Q: The target is a MepB domain containing protein from Actinomycetes: MTAHHETPAQPWDDPATGPVPEGLAAAKSLVFDPCGFDCPLPVAEEESADYEAYALCVNGRSVRFRAARTTPTKVGQFVTVWQRSEEGPIRPFDTGDGVDLFVIDSRDGADHGQFVFPWSVLRARDVVSRDGVGGKRGFRVYPPWAVPTSRQAERTRAWQLEHFLALPGDGSVDLDRARALYHA

The starting binder is a nanobody: EVQLLESGGGEVQPGGSLRLSCAASGFTFSSANMSWYRQAPGKQREWVSTIFDGDPTEYAESVKGRFTISRDNAKNTLYLQMSSLRAEDTAVYYCAKEGDTDHGSPNLIDSWGQGTLVTVKP

This is the structural model for those sequences.
């Protein structure tokens, strides 16, 4: 392991903020700290607390973090990608929001990983709106252990897996891939 | 083509309950994100609740704990169960379908019902 220009690990133990969710703690301990990423304390997003929503900065890049949830009727996991508009309905995330990456924790028992989606990829796939046009308020992710049964879901899984980072239980994360996904 | 037809509105006392229904046709209902909105006299239309593909739900803060969105995919019907109703809940309630987002879609909501009136007596 070559550790040129590694940033010292920053603790996330500010008493005023309390503990972060398990998935975000795992991202710090298994990915950010071993990669030497500069990661100031994350800020919770109350509107999406059920999806463990946080805003954070990773090496100067603006990141939104959420945990996907298993839903009772469909393969894969669901995550919200919205915020409240000014005195109106919830709206999709937008290209104008000033965010670089959407990181989605995905876990099913011992199976664990995260999707690291550049905002531009989400725009290209019509998850993030552009100037208020298009986008979604929630969408489904298909981690490697999900087995979709429709051709559309298989195509969706294929592009999503290009942005997936496995977090094996033994902690053996592919750090070269992690650096590529977070700096891409 | 897409048709959304609300029913179940009426007059109710404060603290009462109503169940709204929306019969839907012209699209694959089980995969659509479906919403309820409402518009009080003289006010802008406001979001109430959404049920997403796979049936996760979200609610406006003003109705959380009092309203429940649900659907019956076999009947292509969206529901809003309203309880603990208050005077400020008086509005026309609209069923709404989120657009199938493809290139150039101009609106998040692409189809609206005609609405059903809920009046909570003062």
């Amino acid at each position: 392991m070559t550790a040129h220009h590694e940033t010292p690990a920053q603790p996330w133990d500010d008493p005023a903020t309390g503990p972060v969710p398990e998935g975000l703690a795992a991202a710090k301990s298994l990915v950010f700290d071993p990669c030497g990423f500069d990661c100031p304390l994350p800020v919770a997003e109350e509107e999406s607390a059920d999806y463990e929503a946080y805003a954070l900065c990773v090496n100067g890049r603006s990141v939104r973090f959420r945990a996907a949830r298993t839903t009772p009727t469909k393969v894969g996991q669901f995550v919200t990608v919205w915020q409240r508009s000014e005195e109106g309905p919830i709206r999709p995330f937008d290209t104008g929001d000033g965010v670089d990456l959407f990181v989605i924790d995905s876990r099913d028992g011992a199976d664990h990983g995260q999707f690291v989606f550049p905002w531009s990829v989400l725009r290209a796939r019509d998850v993030v709106s552009r100037d208020g046009v298009g986008g979604k308020r929630g969408f489904r992710v298909y981690p490697p252990w999900a087995v979709p049964t429709s051709r559309q879901a298989e195509r969706t899984r294929a592009w999503q897996l290009e942005h997936f980072l496995a977090l094996p239980g033994d902690g053996s994360v592919d750090l070269d891939r992690a650096r590529a996904l977070y700096h891409a | 083509e897409v048709q959304l037809l609300e029913s179940g509105g009426g007059e109710v006392q404060p603290g009462g309950s109503l169940r709204l229904s929306c019969a839907a046709s012209g699209f694959t209902f089980s995969s659509a994100n479906m919403s309820w909105y409402r518009q009080a006299p003289g006010k802008q239309r406001e979001w109430v609740s959404t049920i997403f593909d796979g049936d996760p739900t979200e609610y406006a803060e003003s109705v959380k704990g009092r309203f429940t969105i649900s659907r019956d995919n076999a009947k292509n019907t969206l529901y809003l169960q309203m309880s603990s109703l208050r005077a400020e809940d008086t509005a026309v309630y609209y069923c709404a379908k989120e657009g199938d987002t493809d290139h150039g879609s101009p609106n998040l909501i692409d189809s609206w019902g005609q609405g059903t009136l809920v009046t909570v007596k003062p």

Where do they meet?

A: All structures and binding effects here are computed, not measured. Numbering runs sequentially along each chain, without an antibody scheme. The nanobody's CDR2 lies across target Lys74, Phe78 and Trp82, while CDR1, CDR3 and the framework converge on target Arg137. Each variant edits the best nanobody so far, called the parent.

Q: What does Thr101→Asn/Gly104→Arg do in CDR3?

A: The calculation strongly disfavors it. In the parent, Thr101 rests on target Gly135, and Gly104 has no lasting contact. The variant cannot be placed reliably, so neither edit can be singled out.

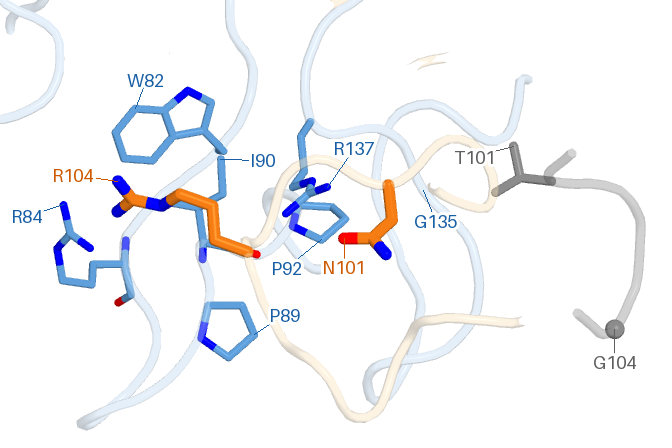
Thr101→Asn/Gly104→Arg is overlaid on the parent's pose near target Gly135 and Arg137, with old side chains gray, new ones orange and target residues blue. Dashes in these pictures mark polar contacts in a single prediction; only those that persist from model to model count as bonds in the text.

Q: And Ser35→Tyr/Glu98→Thr?

A: That is a far poorer predicted binder. The parent holds target Arg137 through a hydrogen bond from CDR1's Ser35 and a salt bridge from CDR3's Glu98. No dependable pose emerges, but added bulk and lost charge could both hurt.

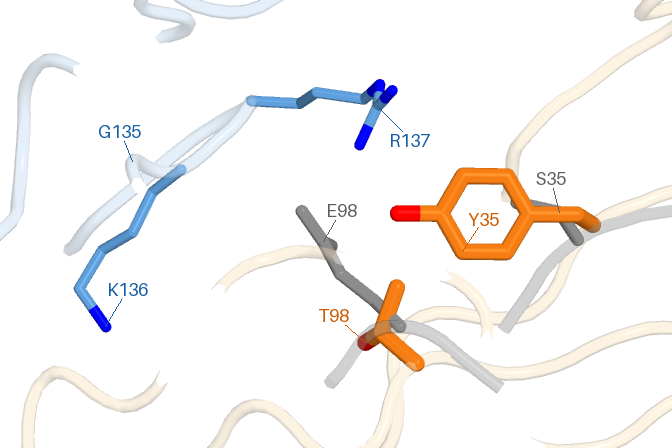
Ser35→Tyr/Glu98→Thr is shown beside target Gly135, Lys136 and Arg137.

Q: How does Asn33→His/Gly54→His fare?

A: It is disfavored. Asn33 in CDR1 only grazes target Gly138, while Gly54 in CDR2 makes a backbone hydrogen bond to target Thr73. The rings may not fit, though their placement is uncertain.

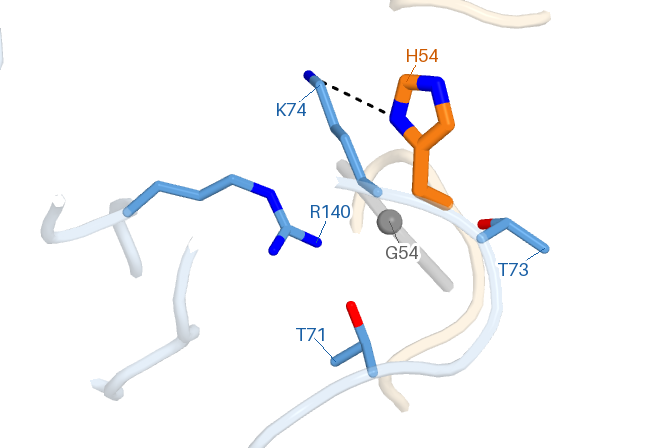
Gly54→His appears with target Thr71, Thr73, Lys74 and Arg140.

Q: What about Phe52→His/Gly54→Trp?

A: Predicted binding is much poorer. CDR2's Phe52 lies against target Phe78, Arg137 and Gly138. The variant has no clear pose; histidine may be too polar for that patch, or tryptophan too large for glycine's place.

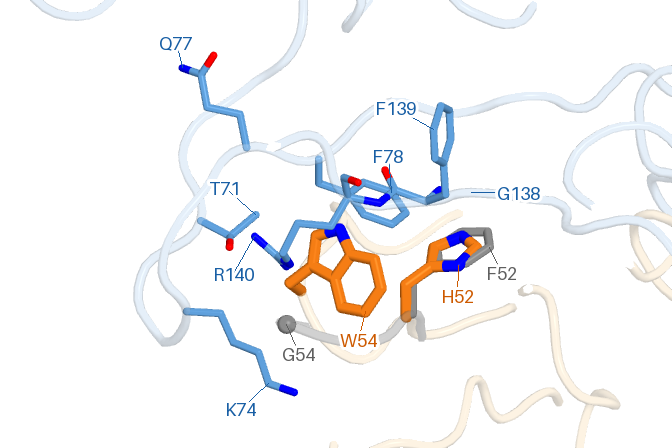
Phe52→His/Gly54→Trp is overlaid on the parent's pose near target Lys74, Phe78 and Gly138.

Q: What happens with Ser30→Asp/His103→Ser?

A: It is favored and becomes the parent. Ser30 in CDR1 only brushes target Lys74, whereas aspartate forms a salt bridge with it. CDR3's residue 103 has no steady partner either way. Binder Asn33 and Gly99 also gain hydrogen bonds to target Gly138 and Lys136, respectively. The charge pair is a plausible help, but the edits' effects are not separated.

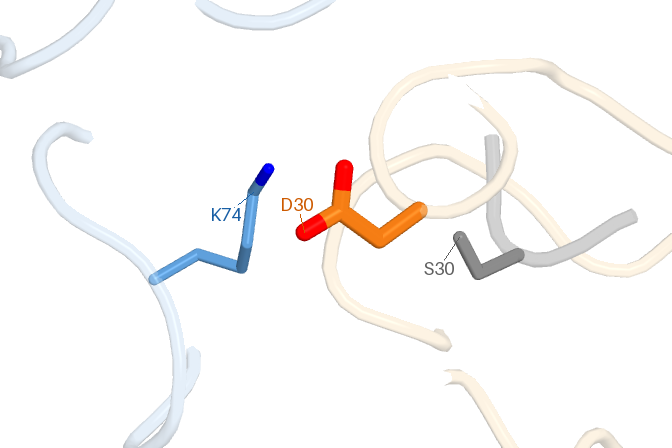
Ser30→Asp is shown with target Lys74.

Q: And Phe52→Trp/Thr101→Pro?

A: The calculation disfavors it. Tryptophan keeps phenylalanine's partners and adds target Trp82. Residue 101 trades packing against target Arg125 for a backbone hydrogen bond to Gln152. However, binder Asn33 loses its bond to target Gly138, and binder Leu108 leaves target Pro92, perhaps outweighing the gains.

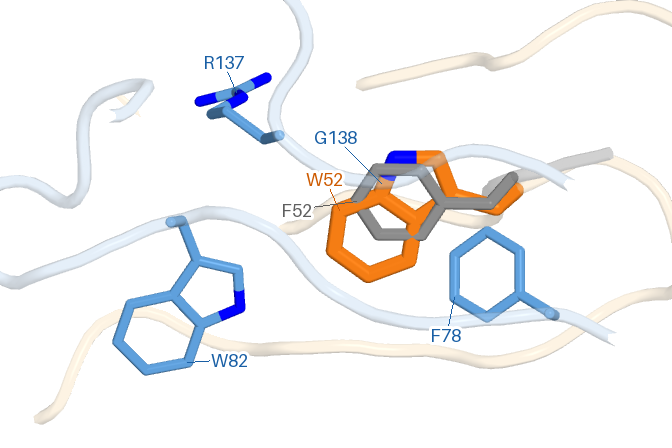
Phe52→Trp sits among target Phe78, Trp82, Arg137 and Gly138.

Q: What does Ser31→Asp do alone?

A: Predicted binding is about unchanged, so the parent stays. This CDR1 residue goes from grazing target Lys74 to forming a salt bridge with it, but binder Asp30 loses its own. The lysine apparently just switches partners.

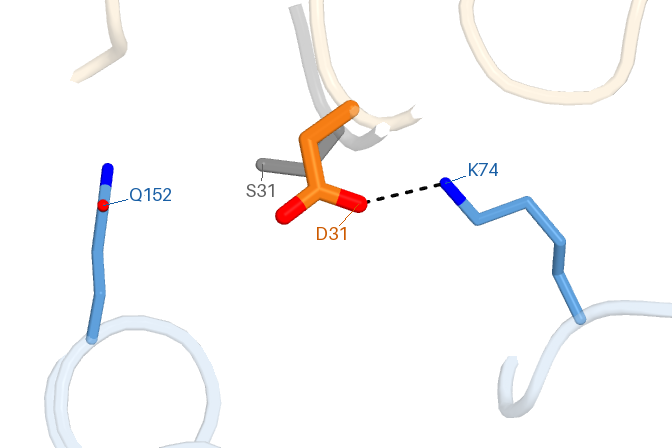
Ser31→Asp appears with target Lys74 and Gln152.

Q: How about Asp53→Thr/Leu108→Val?

A: It is strongly disfavored. CDR2's Asp53 pairs with target Lys74 and Arg140, and CDR3's Leu108 leans on target Pro92 and Arg137. The variant's pose is unresolved, but threonine cannot make those salt bridges, and valine has less reach.

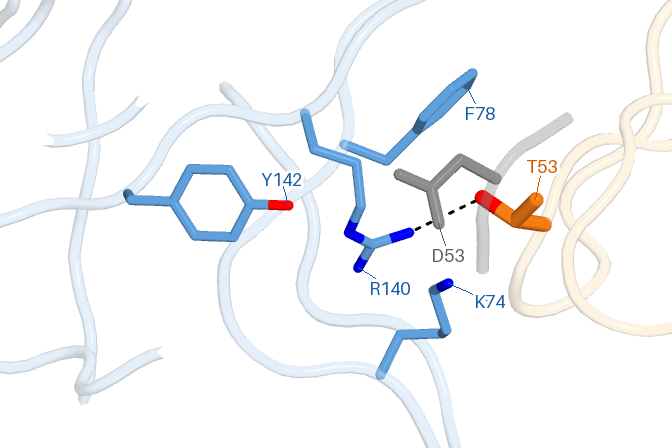
Asp53→Thr is shown among target Lys74, Phe78, Arg140 and Tyr142.

Q: And Asp102→Ser/Pro106→Ile, in CDR3?

A: That gives a poorer predicted binder. Asp102's salt bridge to target Arg125 gives way to serine's faint contact with target Asp126. Either residue at 106 merely skims target Val133 and Gly134. Binder Asn33 also loses its hydrogen bond, and Asp53 its bridge to target Arg140, so lost charge pairing may be the cost.

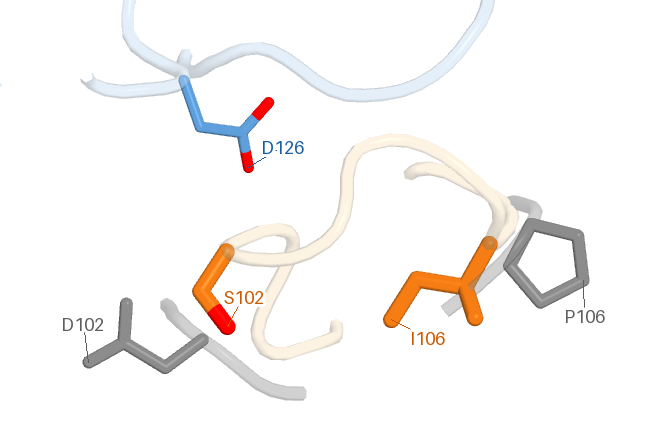
Asp102→Ser/Pro106→Ile is shown near target Asp126, with the parent overlaid on the variant's pose.

Q: What comes of Gly54→Arg/Leu108→Ile?

A: The calculation heavily disfavors it and finds no trustworthy pose. The parent's Gly54 lightly touches target Lys74 and Arg140, so arginine could bring crowding and repulsion. Isoleucine might also disturb leucine's fit against target Pro92 and Arg137.

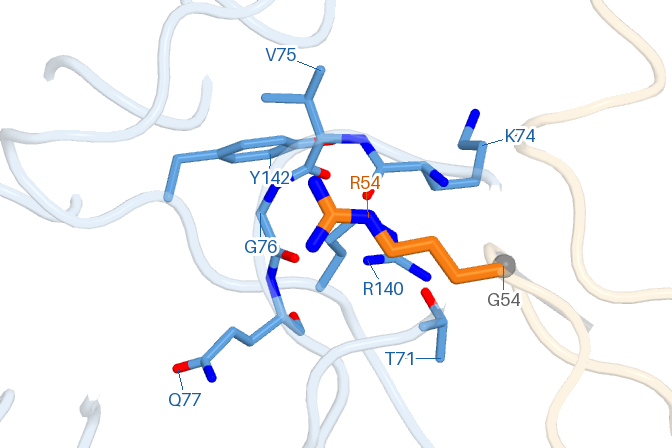
Gly54→Arg is overlaid on the parent's pose near target Thr71, Lys74 and Arg140.

Q: What about Asn33→Asp?

A: This is a better predicted binder and the new parent. A hydrogen bond to the backbone of target Gly138 is replaced by a salt bridge to target Lys136, which binder Glu98 now pairs with too. Binder Glu58 and Leu108 gain packing, though hydrogen bonds to target Arg137 and the bridge to Arg140 are lost. Since the side chain's size hardly changes, charge is the likely reason.

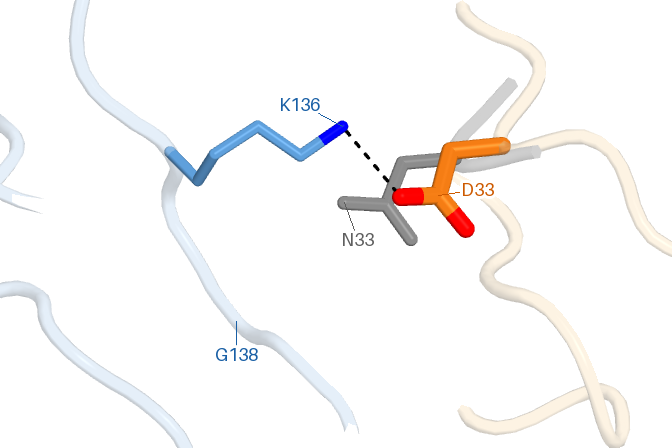
Asn33→Asp appears beside target Lys136 and Gly138.

Q: And Pro56→Arg/Leu108→Val?

A: Predicted binding falls sharply. CDR2's Pro56 nestles against target Thr71 and Phe78, and binder Leu108 now against target Gly134 and Lys136. Without a reliable pose, losing proline's rigid ring or leucine's reach is only a possible explanation.

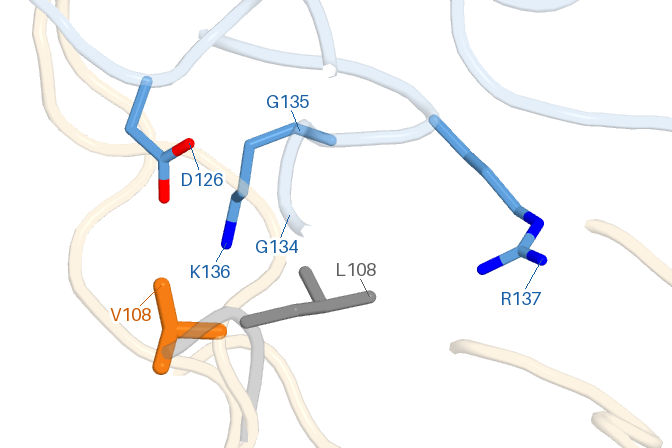
Leu108→Val is overlaid on the parent's pose near target Gly134, Lys136 and Arg137.

Q: How does Ser31→Asp fare on this parent?

A: It is neither favored nor disfavored, and is not kept. Light contact with target Lys74 again becomes a salt bridge, but binder Glu98 loses its bridge to target Lys136 and packing shifts elsewhere. The changes seem to cancel.

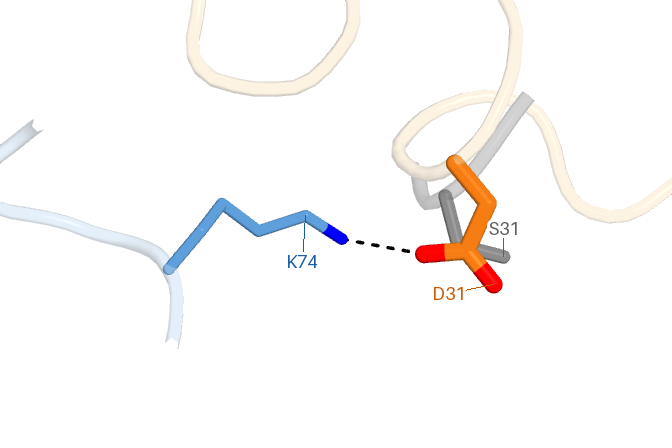
Ser31→Asp is shown beside target Lys74.

Q: What does Ser103→Arg/Leu108→Met do?

A: The calculation favors it, making it the parent. Residue 103, previously without a steady contact, now puts positive charge near target Arg155. Methionine keeps leucine's contact with target Gly134 but not Lys136. These contacts do not explain the gain.

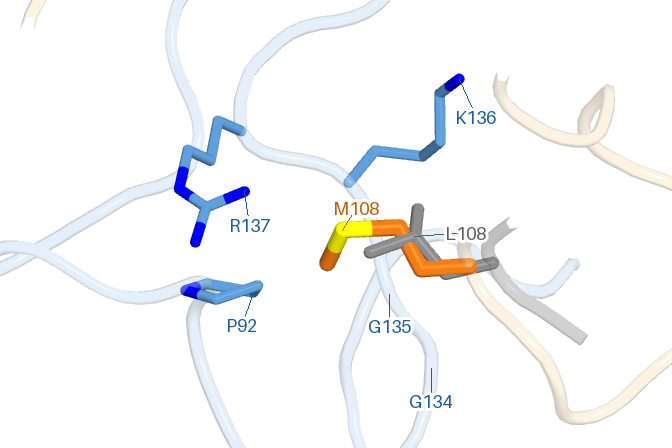
Leu108→Met appears with target Pro92, Gly134, Lys136 and Arg137.

Q: And Phe52→Tyr/Glu58→Met, in CDR2?

A: The prediction is about level, and the parent stays. Tyrosine keeps target Phe78 and hydrogen-bonds to the backbone of Gly138, but leaves Arg137. Methionine gives up glutamate's hydrogen bond to target Trp82 for broader packing that includes Phe78, Thr80 and Arg137. Polar links to target Lys74 and Arg84 also go, possibly offsetting any benefit.

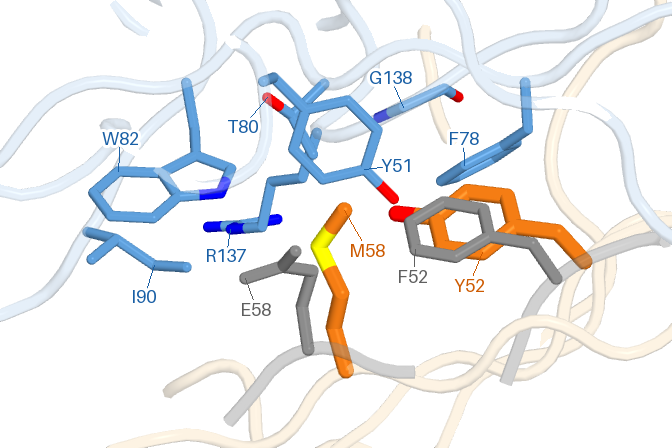
Phe52→Tyr/Glu58→Met sits among target Phe78, Thr80, Trp82, Arg137 and Gly138.

Q: What about Thr101→Ile/Arg103→Ser?

A: It is a better predicted binder, and both edits carry forward. Isoleucine keeps threonine's contacts with target Val127 and Lys136 and adds Phe139. Serine removes the like charge near target Arg155 and makes a backbone hydrogen bond to Asp126. Between them, binder Asp102 engages target Arg125 and Asp126. Hydrophobic packing and relief of repulsion may both help seat the loop.

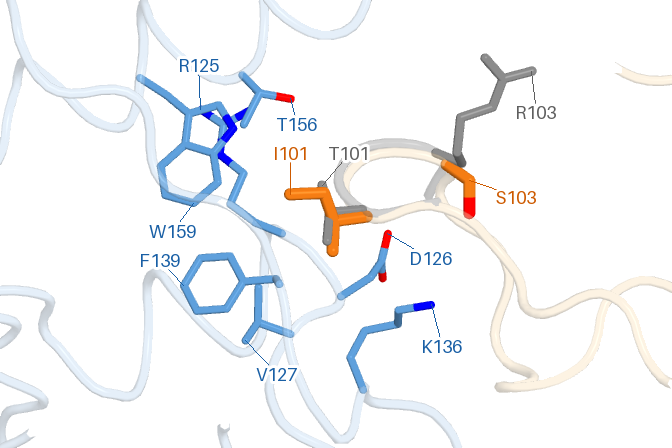
Thr101→Ile/Arg103→Ser is shown with target Arg125, Asp126, Val127, Lys136 and Phe139.

Q: How does Asp33→Glu/Met108→His do?

A: It is disfavored. Glutamate keeps the salt bridge to target Lys136. The parent's Met108 now touches target Pro92, Gly134 and Arg137, but histidine retains only Gly134. Binder Asp30 and Ser31 lose hydrogen bonds to target Lys74, and binder Glu98 its salt bridge. Either the longer acid or the polar ring could be responsible.

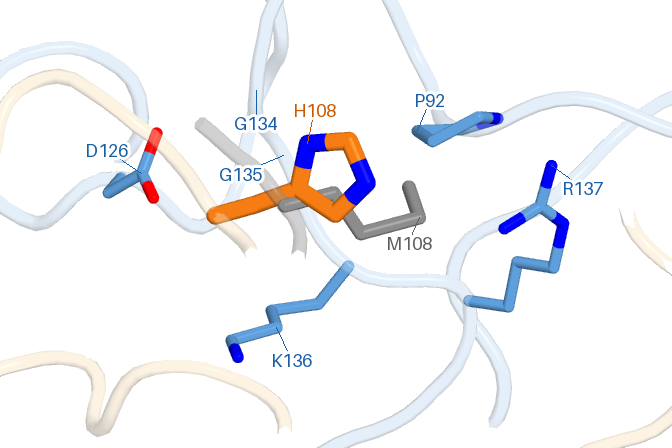
Met108→His appears with target Pro92, Gly134 and Arg137.

Q: And Phe52→Ser/Gly104→His?

A: That is a much poorer predicted binder, with no settled pose. Serine removes the ring covering target Phe78. Binder Gly104 now makes a backbone hydrogen bond to target Asp126, which a bulky replacement might disrupt.

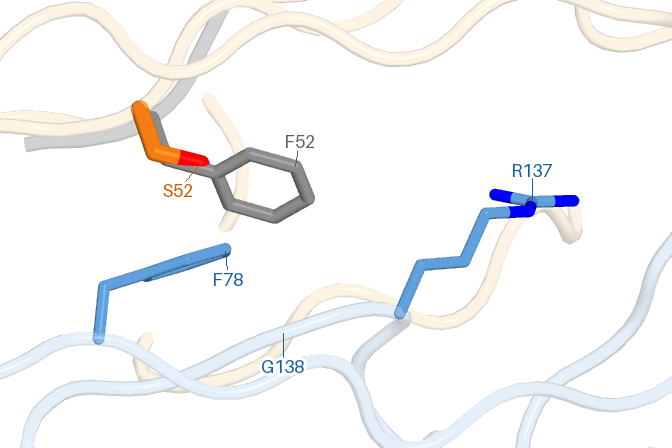
Phe52→Ser is overlaid on the parent's pose near target Phe78, Arg137 and Gly138.

Q: Which design comes out best overall?

A: The one carrying Ser30→Asp/Asn33→Asp/Thr101→Ile/His103→Ser/Leu108→Met. It is a far better predicted binder than the start, with a confidently modelled interface: EVQLLESGGGEVQPGGSLRLSCAASGFTFDSADMSWYRQAPGKQREWVSTIFDGDPTEYAESVKGRFTISRDNAKNTLYLQMSSLRAEDTAVYYCAKEGDIDSGSPNMIDSWGQGTLVTVKP

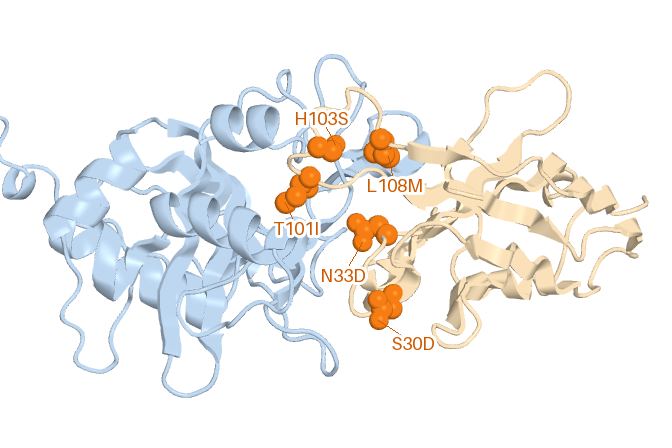
The whole final complex shows the target in pale blue and the binder in pale orange, with side chains that differ from the start as orange spheres.

Q: What does this target want from a binder?

A: The predictions favor acids facing its basic residues: binder Asp30 and Asp53 at target Lys74, binder Asp33 and Glu98 at target Lys136, and binder Asp102 at target Arg125. Only Asp33's benefit is isolated by a single edit, and another acid at 31 adds nothing evident.

They also favor fitted hydrophobic packing: phenylalanine, or perhaps tyrosine, at 52 and proline at 56 against target Phe78, isoleucine at 101 against target Val127 and Phe139, and methionine at 108 near target Pro92. Small residues seem to suit the binder's loops, with glycine at 54 and 104 and serine at 103.

The warnings come from paired edits and so are less certain, but the calculation disfavors variants that put bulk at 54 or 104, remove the acid at 53, 98 or 102, place histidine, serine or tryptophan at 52, or put valine, isoleucine or histidine at 108.